Biochemist: The target is a DUF7793 domain-containing protein from Saprospira.

Target sequence: MAKKIDEFGQLEYWLLDNGILEIRTVGDKNKSKEISLEEIAYGVEVQQRLLEEEQQKIILLAEMSSMSKLSKSAKDFLKTEEGRKLNDFTLANALLVSNAFSRMLGNMLVGIVKSDYPVRIFSDREEAMKWLLSFRRP

Starting minibinder: MSPETREQVEALRRAERAFRRRIVRRILEEAAANPGMTRRQVRRKLRRRLRRLRERYARMIRAVERAQ

Structure prediction before any mutation:
């Protein structure tokens, strides 16, 4: 069972029973979507809140199949020192993509965000979740 | 300040306002669920949480401005 813990703009934040935080895009999956700076910034607050509540770094599943690009403002912010600190909350990040556009965005994100944690692109949801859970070694 | 930087600052302010409303809602819901919580305790918790949010967003805004 999953619980929606927040939403803002075109993004929903779901906490899954297995402890994964999933970011879902809402709306028509046949349309490419641009992610804005304000959506990125709001997500920082959601992730920081979850870190404080759970007292452990986040395993993150980013469902990106309907996303194709970042706004210029969002890209520029992610390159700043404050933007790079966004990843201090994260233990691992799986980027779930289903098409060439979302894969290109995933590759761009990996290149823009220099992270100290594993980031990996997947096309299969179950494989992504299995990989993320391996970081929570029972 | 360049027009691009102004747009970035405004985007951060919009996000801050949205999250501010969520903090207020959460604290009021907590107060409603806890009849032992006084109005003074609610105000103190609210002021503390909103100050922390404001300070965090101020750092983000400065980071955007320094990237000029």
């Amino acid at each position: 069972m999953a619980k929606k813990i927040d939403e803002f703009g075109q993004l929903e934040y779901w906490l899954l029973d297995n402890g994964i935080l999933e970011i879902r895009t809402v709306g028509d999956k046949n349309k490419s979507k641009e992610i804005s700076l304000e959506e990125i910034a709001y997500g920082v607050e959601v992730q920081q809140r979850l870190l404080e509540e759970e007292q452990q770094k986040i395993i993150l599943l980013a469902e990106m199949s309907s996303m194709s690009k970042l706004s210029k403002s969002a890209k520029d912010f992610l390159k700043t020192e404050e933007g790079r600190k966004l990843n201090d909350f994260t233990l691992a990040n799986a980027l779930l993509v289903s098409n060439a556009f979302s894969r290109m965005l995933g590759n761009m994100l990996v290149g823009i965000v220099k992270s100290d944690y594993p980031v990996r692109i997947f096309s299969d949801r179950e494989e992504a979740m299995k990989w993320l859970l391996s970081f929570r070694r029972p | 300040m360049s027009p691009e930087t102004r747009e970035q600052v405004e985007a951060l302010r919009r996000a801050e306002r949205a999250f501010r409303r969520r903090i207020v809602r959460r604290i009021l819901e907590e107060a409603a669920a806890n009849p032992g919580m006084t109005r003074r305790q609610v105000r103190r918790k609210l002021r503390r949480r909103l100050r922390r949010l404001r300070e965090r967003y101020a750092r983000m805004i400065r980071a955007v401005e320094r990237a000029q």

Structural biologist: All structures and shifts in binding here are predictions, not measurements.

Biochemist: Round one changes the binder's first helix with Arg14Pro and Ala18Ile. The start has no reliable pose, so their old contacts are unknown. Help, hindrance or neither?

Structural biologist: A predicted hindrance, still without a reliable pose. Proline may disrupt the helix, but the two changes can't be separated. The start remains our template.

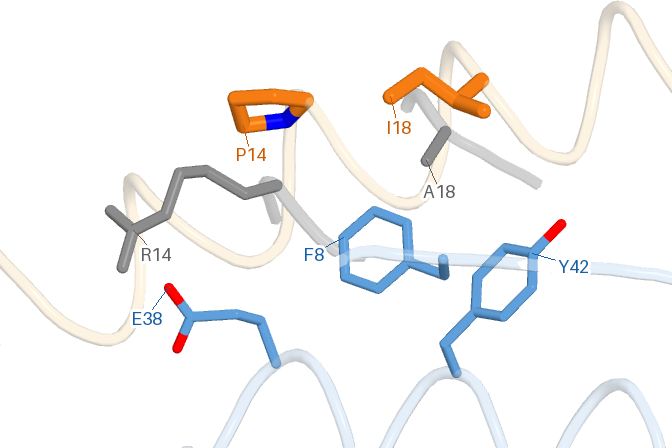
Arg14Pro and Ala18Ile near target Phe8, Glu38 and Tyr42, with old side chains gray, new ones orange and target residues blue. The close-ups each come from a single predicted structure, whose polar contacts are dashed; the text counts only contacts that most of the models share.

Biochemist: Arg59Asn is in the second helix, again with no known contacts. Keep, cut or indifferent?

Structural biologist: Keep; predicted binding improves. A credible pose emerges, with Asn59 against target Glu82. Perhaps the shorter side chain fits more easily. This becomes the template.

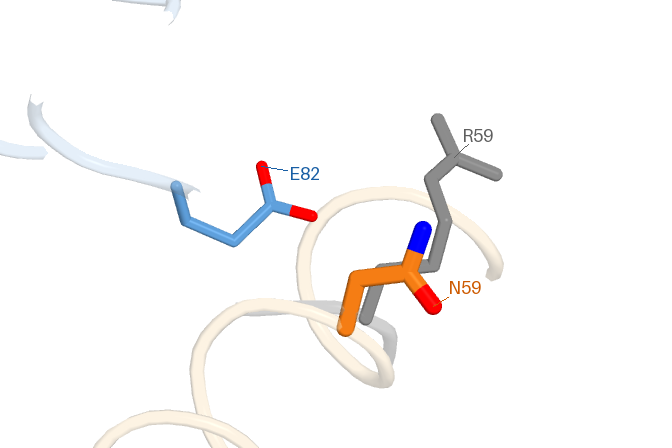
Arg59Asn beside target Glu82.

Biochemist: Arg22Tyr replaces a first-helix arginine that salt-bridges target Asp6 and hydrogen-bonds to Tyr42 and the Glu7 backbone. What's your estimate?

Structural biologist: It likely impairs binding severely, and the pose becomes uncertain. Tyrosine presumably cannot replace the charge pairing with Asp6.

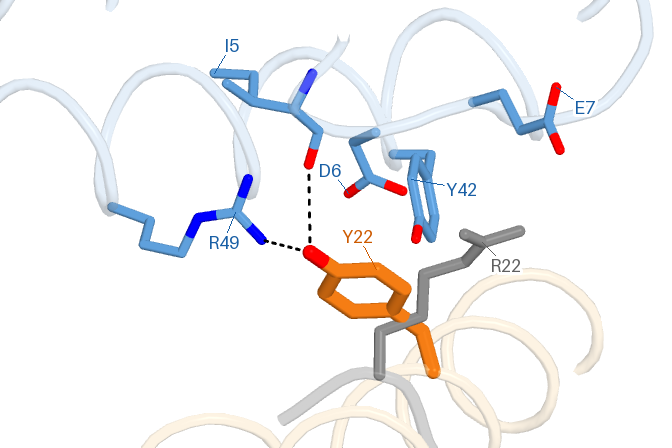
Arg22Tyr near target Asp6, Glu7 and Tyr42.

Biochemist: In the second helix, Arg56 pairs with target Glu45 and hydrogen-bonds to Gln48, while Arg66 has no stable partner. Do Arg56Lys and Arg66Lys together weaken binding?

Structural biologist: Yes, greatly, in the prediction, leaving no dependable pose. Both charges survive, so arginine's reach or multiple hydrogen-bond donors may matter.

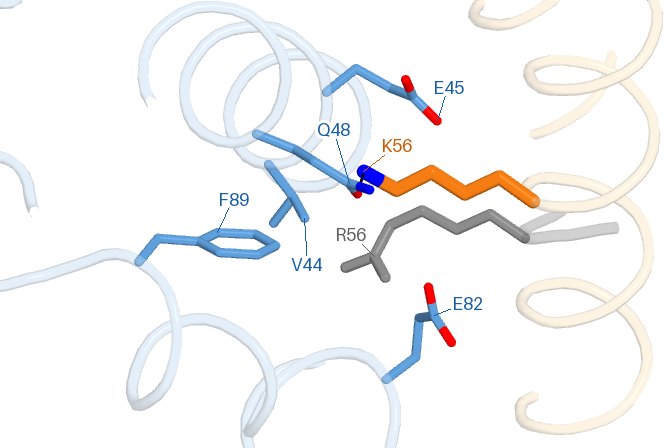
Arg56Lys near target Glu45 and Gln48.

Biochemist: Now Arg56Lys comes with Arg26Lys. First-helix Arg26 bridges to target Asp6 and lies against the like-charged target Arg49. Your verdict?

Structural biologist: A large predicted hindrance, with no settled pose. Arg56Lys is common to both lysine pairs, making it a suspect, though it is never tried alone.

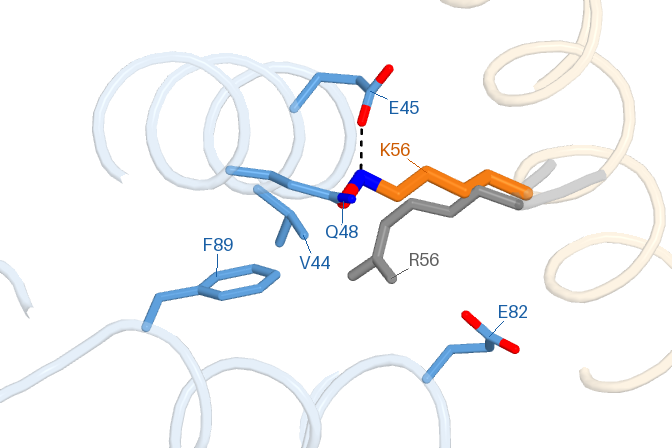
Arg56Lys amid target Val44, Glu45 and Gln48.

Biochemist: What's your call on Arg66Met, where the arginine has no lasting contact?

Structural biologist: Cut; computed binding worsens and the pose turns doubtful. The contacts don't explain why.

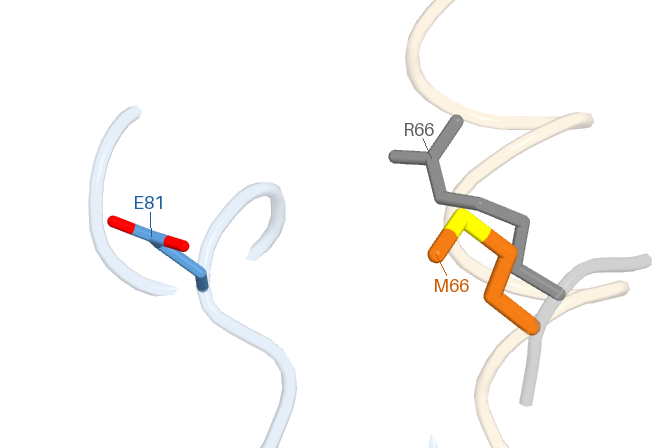
Arg66Met near target Glu81.

Biochemist: Gln8, early in the first helix, rests on target Leu37 and Ser73. Does Gln8Glu improve, impair or maintain binding?

Structural biologist: It likely impairs it badly, with no trustworthy pose. Extra negative charge near an acidic surface may be more than this template tolerates.

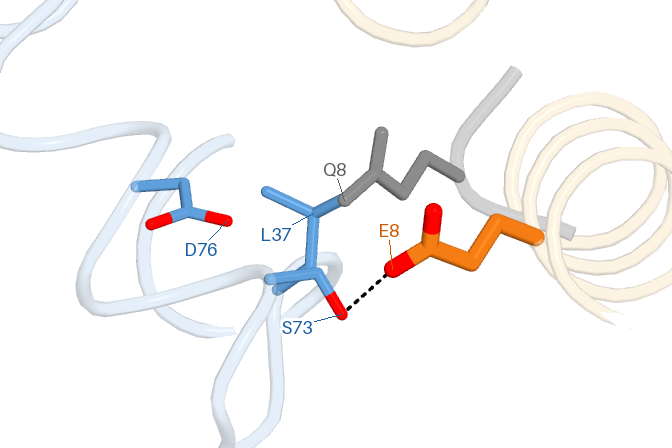
Gln8Glu near target Leu37, Ser73 and Asp76.

Biochemist: Binder Arg14 forms a salt bridge with target Glu38, as Arg22 does with Asp6. Do Arg14Glu and Arg22Glu weaken binding?

Structural biologist: Yes, predicted binding falls sharply and the pose is lost. Two attractions probably become repulsions, though their shares are unknown.

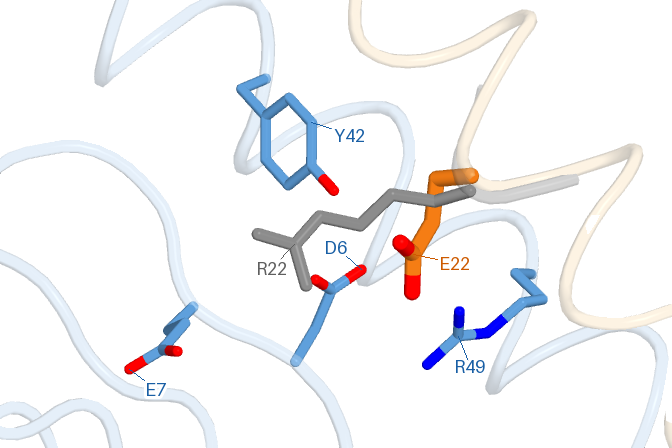
Arg22Glu, overlaid on the template's pose, near target Asp6, Glu7 and Tyr42.

Biochemist: Next come Ala11Phe and Tyr57Arg. First-helix Ala11 sits against target Leu37 and Glu38. Second-helix Tyr57 touches Ala41 and Glu45, hydrogen-bonding to the Ala41 backbone. Help or hindrance?

Structural biologist: A major predicted hindrance, with no convincing pose. Phenylalanine may crowd a tight spot, arginine may pack poorly where the ring was, or both.

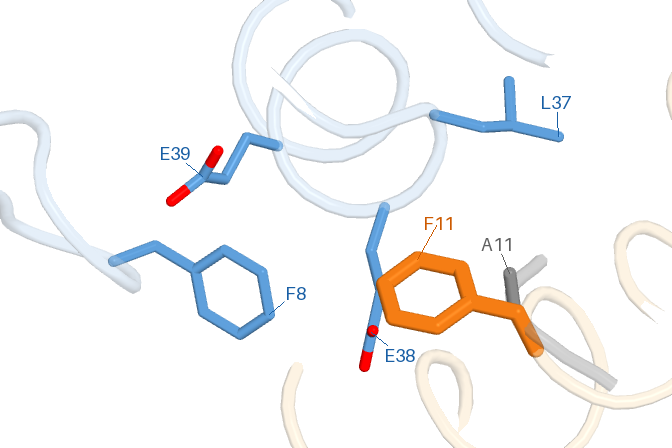
Ala11Phe, overlaid on the template's pose, near target Leu37 and Glu38.

Biochemist: Arg52Lys and Arg62Ala are both in the second helix. Arg52 salt-bridges target Glu52; Arg62 has no regular partner. Keep or cut?

Structural biologist: Keep; modelled binding improves, and both enter the template. Yet Lys52 only grazes Glu52, Ala62 makes no stable contact, and binder Arg22 loses its hydrogen bond to Tyr42. The contacts leave this gain unexplained.

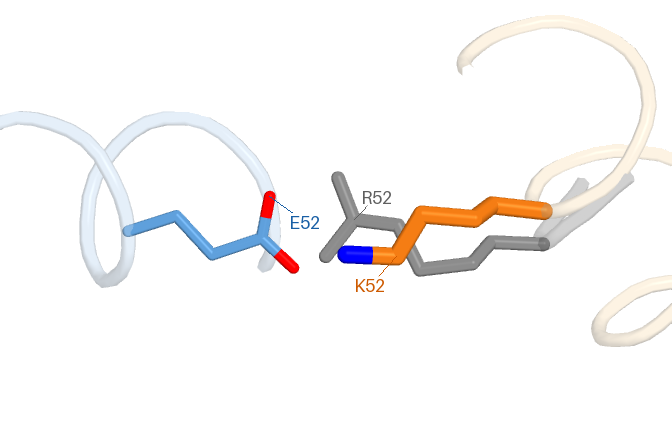
Arg52Lys beside target Glu52.

Biochemist: Met60, in the second helix, nestles against target Val44, Phe77 and Glu82. Your estimate for Met60Phe?

Structural biologist: It likely impairs binding greatly. Phenylalanine touches the same residues, so I infer that a rigid ring fits this patch less well than flexible methionine.

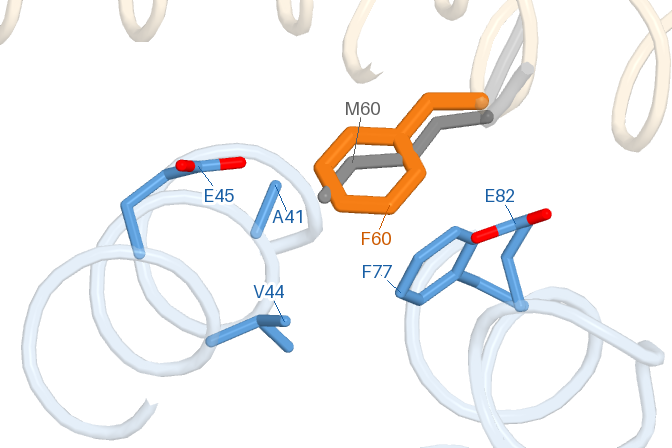
Met60Phe against target Val44, Phe77 and Glu82.

Biochemist: First-helix Phe19 lies against target Tyr42, Glu45, Val46 and Arg49; second-helix Glu55 has no steady partner. Do Phe19Trp and Glu55Arg weaken binding?

Structural biologist: No, they are predicted to strengthen it, and both carry forward. Trp19 keeps those neighbours and adds a hydrogen bond to the Tyr42 backbone, while binder Ala15 now meets Tyr42. Arg55 finds no partner, but its charge may suit the acidic surface, so either change could contribute.

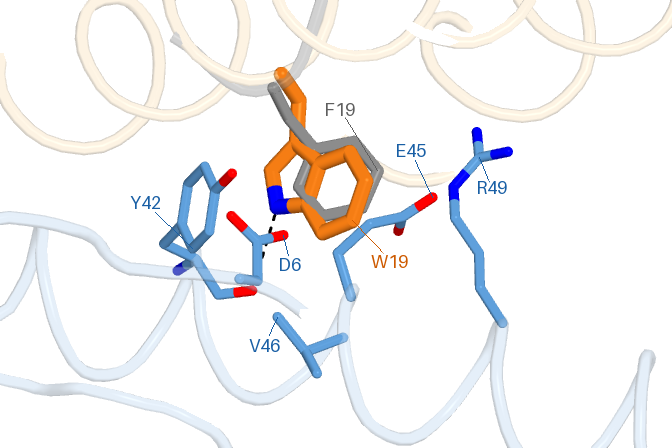
Phe19Trp among target Tyr42, Glu45, Val46 and Arg49.

Biochemist: Tyr57Phe removes the hydroxyl from a residue that touches target Ala41 and hydrogen-bonds to its backbone. Your verdict?

Structural biologist: A predicted help, so it joins the template. Phe57 rests on Ala41 and Glu45. The ring's packing seems to matter more than the hydrogen bond, which may not repay the cost of stripping water from the hydroxyl.

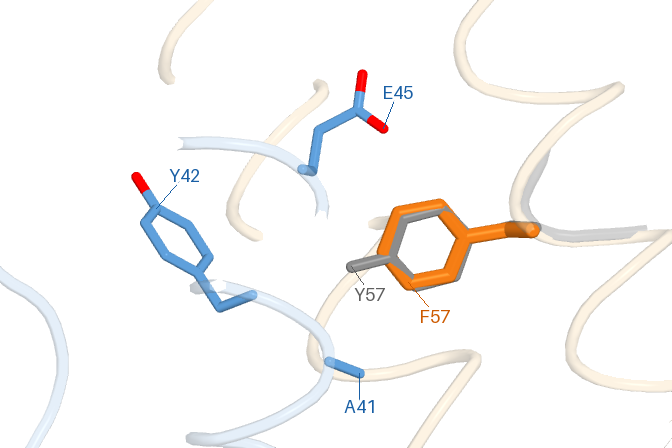
Tyr57Phe beside target Ala41 and Glu45.

Biochemist: Arg26 now hydrogen-bonds to the target's Ile5 backbone, and second-helix Leu53 leans on Glu45. Your call on Arg26Asp with Leu53Ser?

Structural biologist: Indifferent; predicted binding is about flat, and the template stays. Asp26 gains a salt bridge to target Arg49, but Ser53 loses touch with the target and Trp19 loses its backbone hydrogen bond. Gains and losses may cancel.

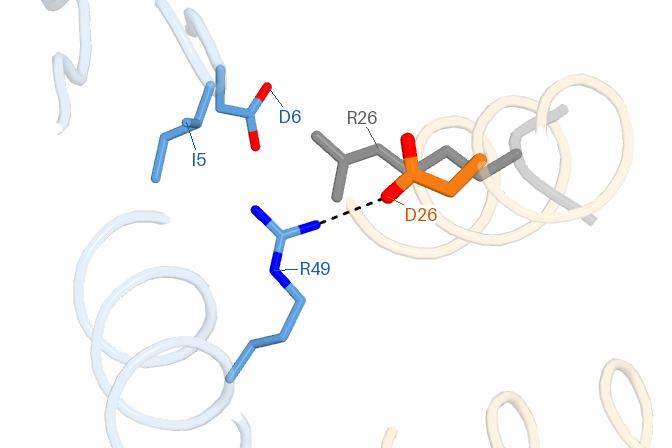
Arg26Asp near target Ile5, Asp6 and Arg49.

Biochemist: In this template, Arg66 pairs with target Glu81. Your estimate for Arg66Asn?

Structural biologist: It likely maintains binding, and isn't adopted. Asn66 makes no lasting contact, so this bridge near the helix end appears dispensable.

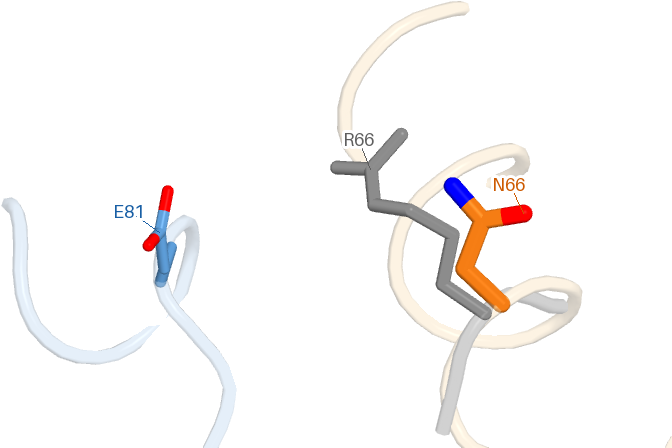
Arg66Asn near target Glu81.

Biochemist: Gln8Glu returns, with Arg26Glu. Gln8 still touches target Leu37 and Ser73, and Arg26 the Ile5 backbone. Does the pair weaken binding?

Structural biologist: No, computed binding looks about the same, so the template stands. Glu8 keeps its neighbours but sits near negative Asp76, while Glu26 bridges to target Arg49. That bridge, or the improved template, may absorb the penalty Gln8Glu carried earlier.

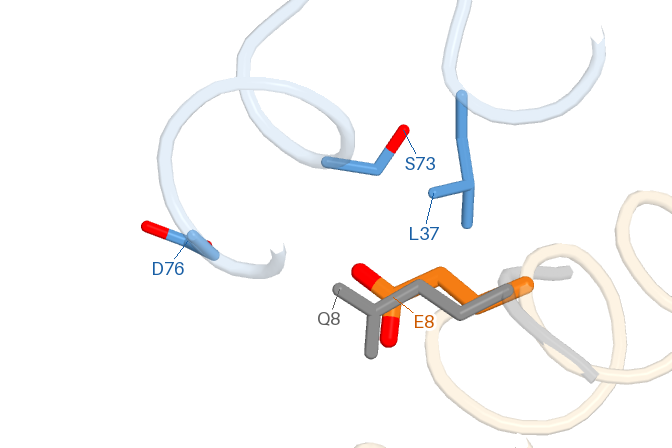
Gln8Glu near target Leu37, Ser73 and Asp76.

Biochemist: First-helix Leu12 touches target Leu37. The binder's second-helix Arg49 hydrogen-bonds through its backbone to the target's Arg49, despite their like charges. Your verdict on Leu12Ala with Arg49Glu?

Structural biologist: A large predicted hindrance, leaving no reliable pose. The charge reversal looks attractive on paper, but it may backfire on this largely acidic face, or losing the leucine contact may dominate.

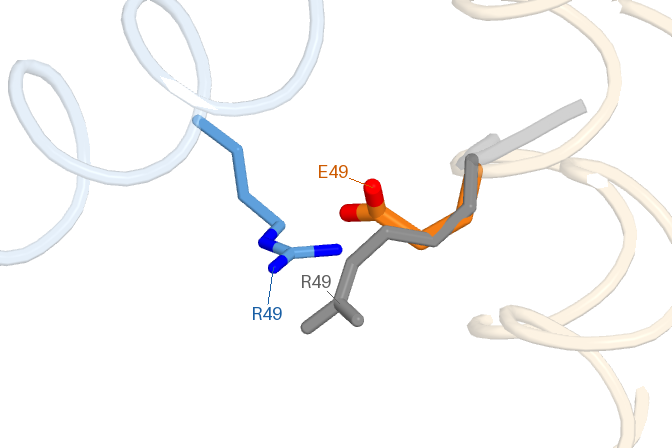
Binder Arg49Glu near target Arg49.

Biochemist: Which design is best overall?

Structural biologist: The one carrying Phe19Trp, Arg52Lys, Glu55Arg, Tyr57Phe, Arg59Asn and Arg62Ala. Its predicted binding is far better than the start's, with a confident interface.

Final sequence: MSPETREQVEALRRAERAWRRRIVRRILEEAAANPGMTRRQVRRKLRRRLRKLRRRFANMIAAVERAQ

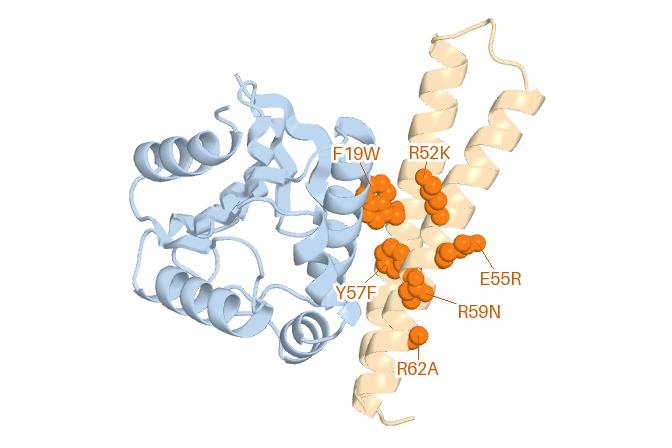
The final complex, with the target pale blue, the binder pale orange and side chains differing from the start as orange spheres.

Biochemist: So what does this target want?

Structural biologist: The predictions favor two helices lying along the target helix that runs from Leu37 to Glu52, with nonpolar packing flanked by arginines. On the binder, they favor phenylalanine at 57 against Ala41, flexible methionine at 60 against Val44 and Phe77, and asparagine at 59 beside Glu82. Arginine at 22 should face Asp6.

On evidence from paired changes, they also favor tryptophan at 19 by Tyr42, arginine at 14 for Glu38 and at 56 for Glu45 and Glu52, and alanine at 11 and leucine at 12 against Leu37. Position 26 can accept an acid facing target Arg49, and 66 tolerates asparagine in the improved template.

They argue against rings at 22 or 60, swapping the interface arginines for lysine, and adding negative charge opposite the target's acidic residues.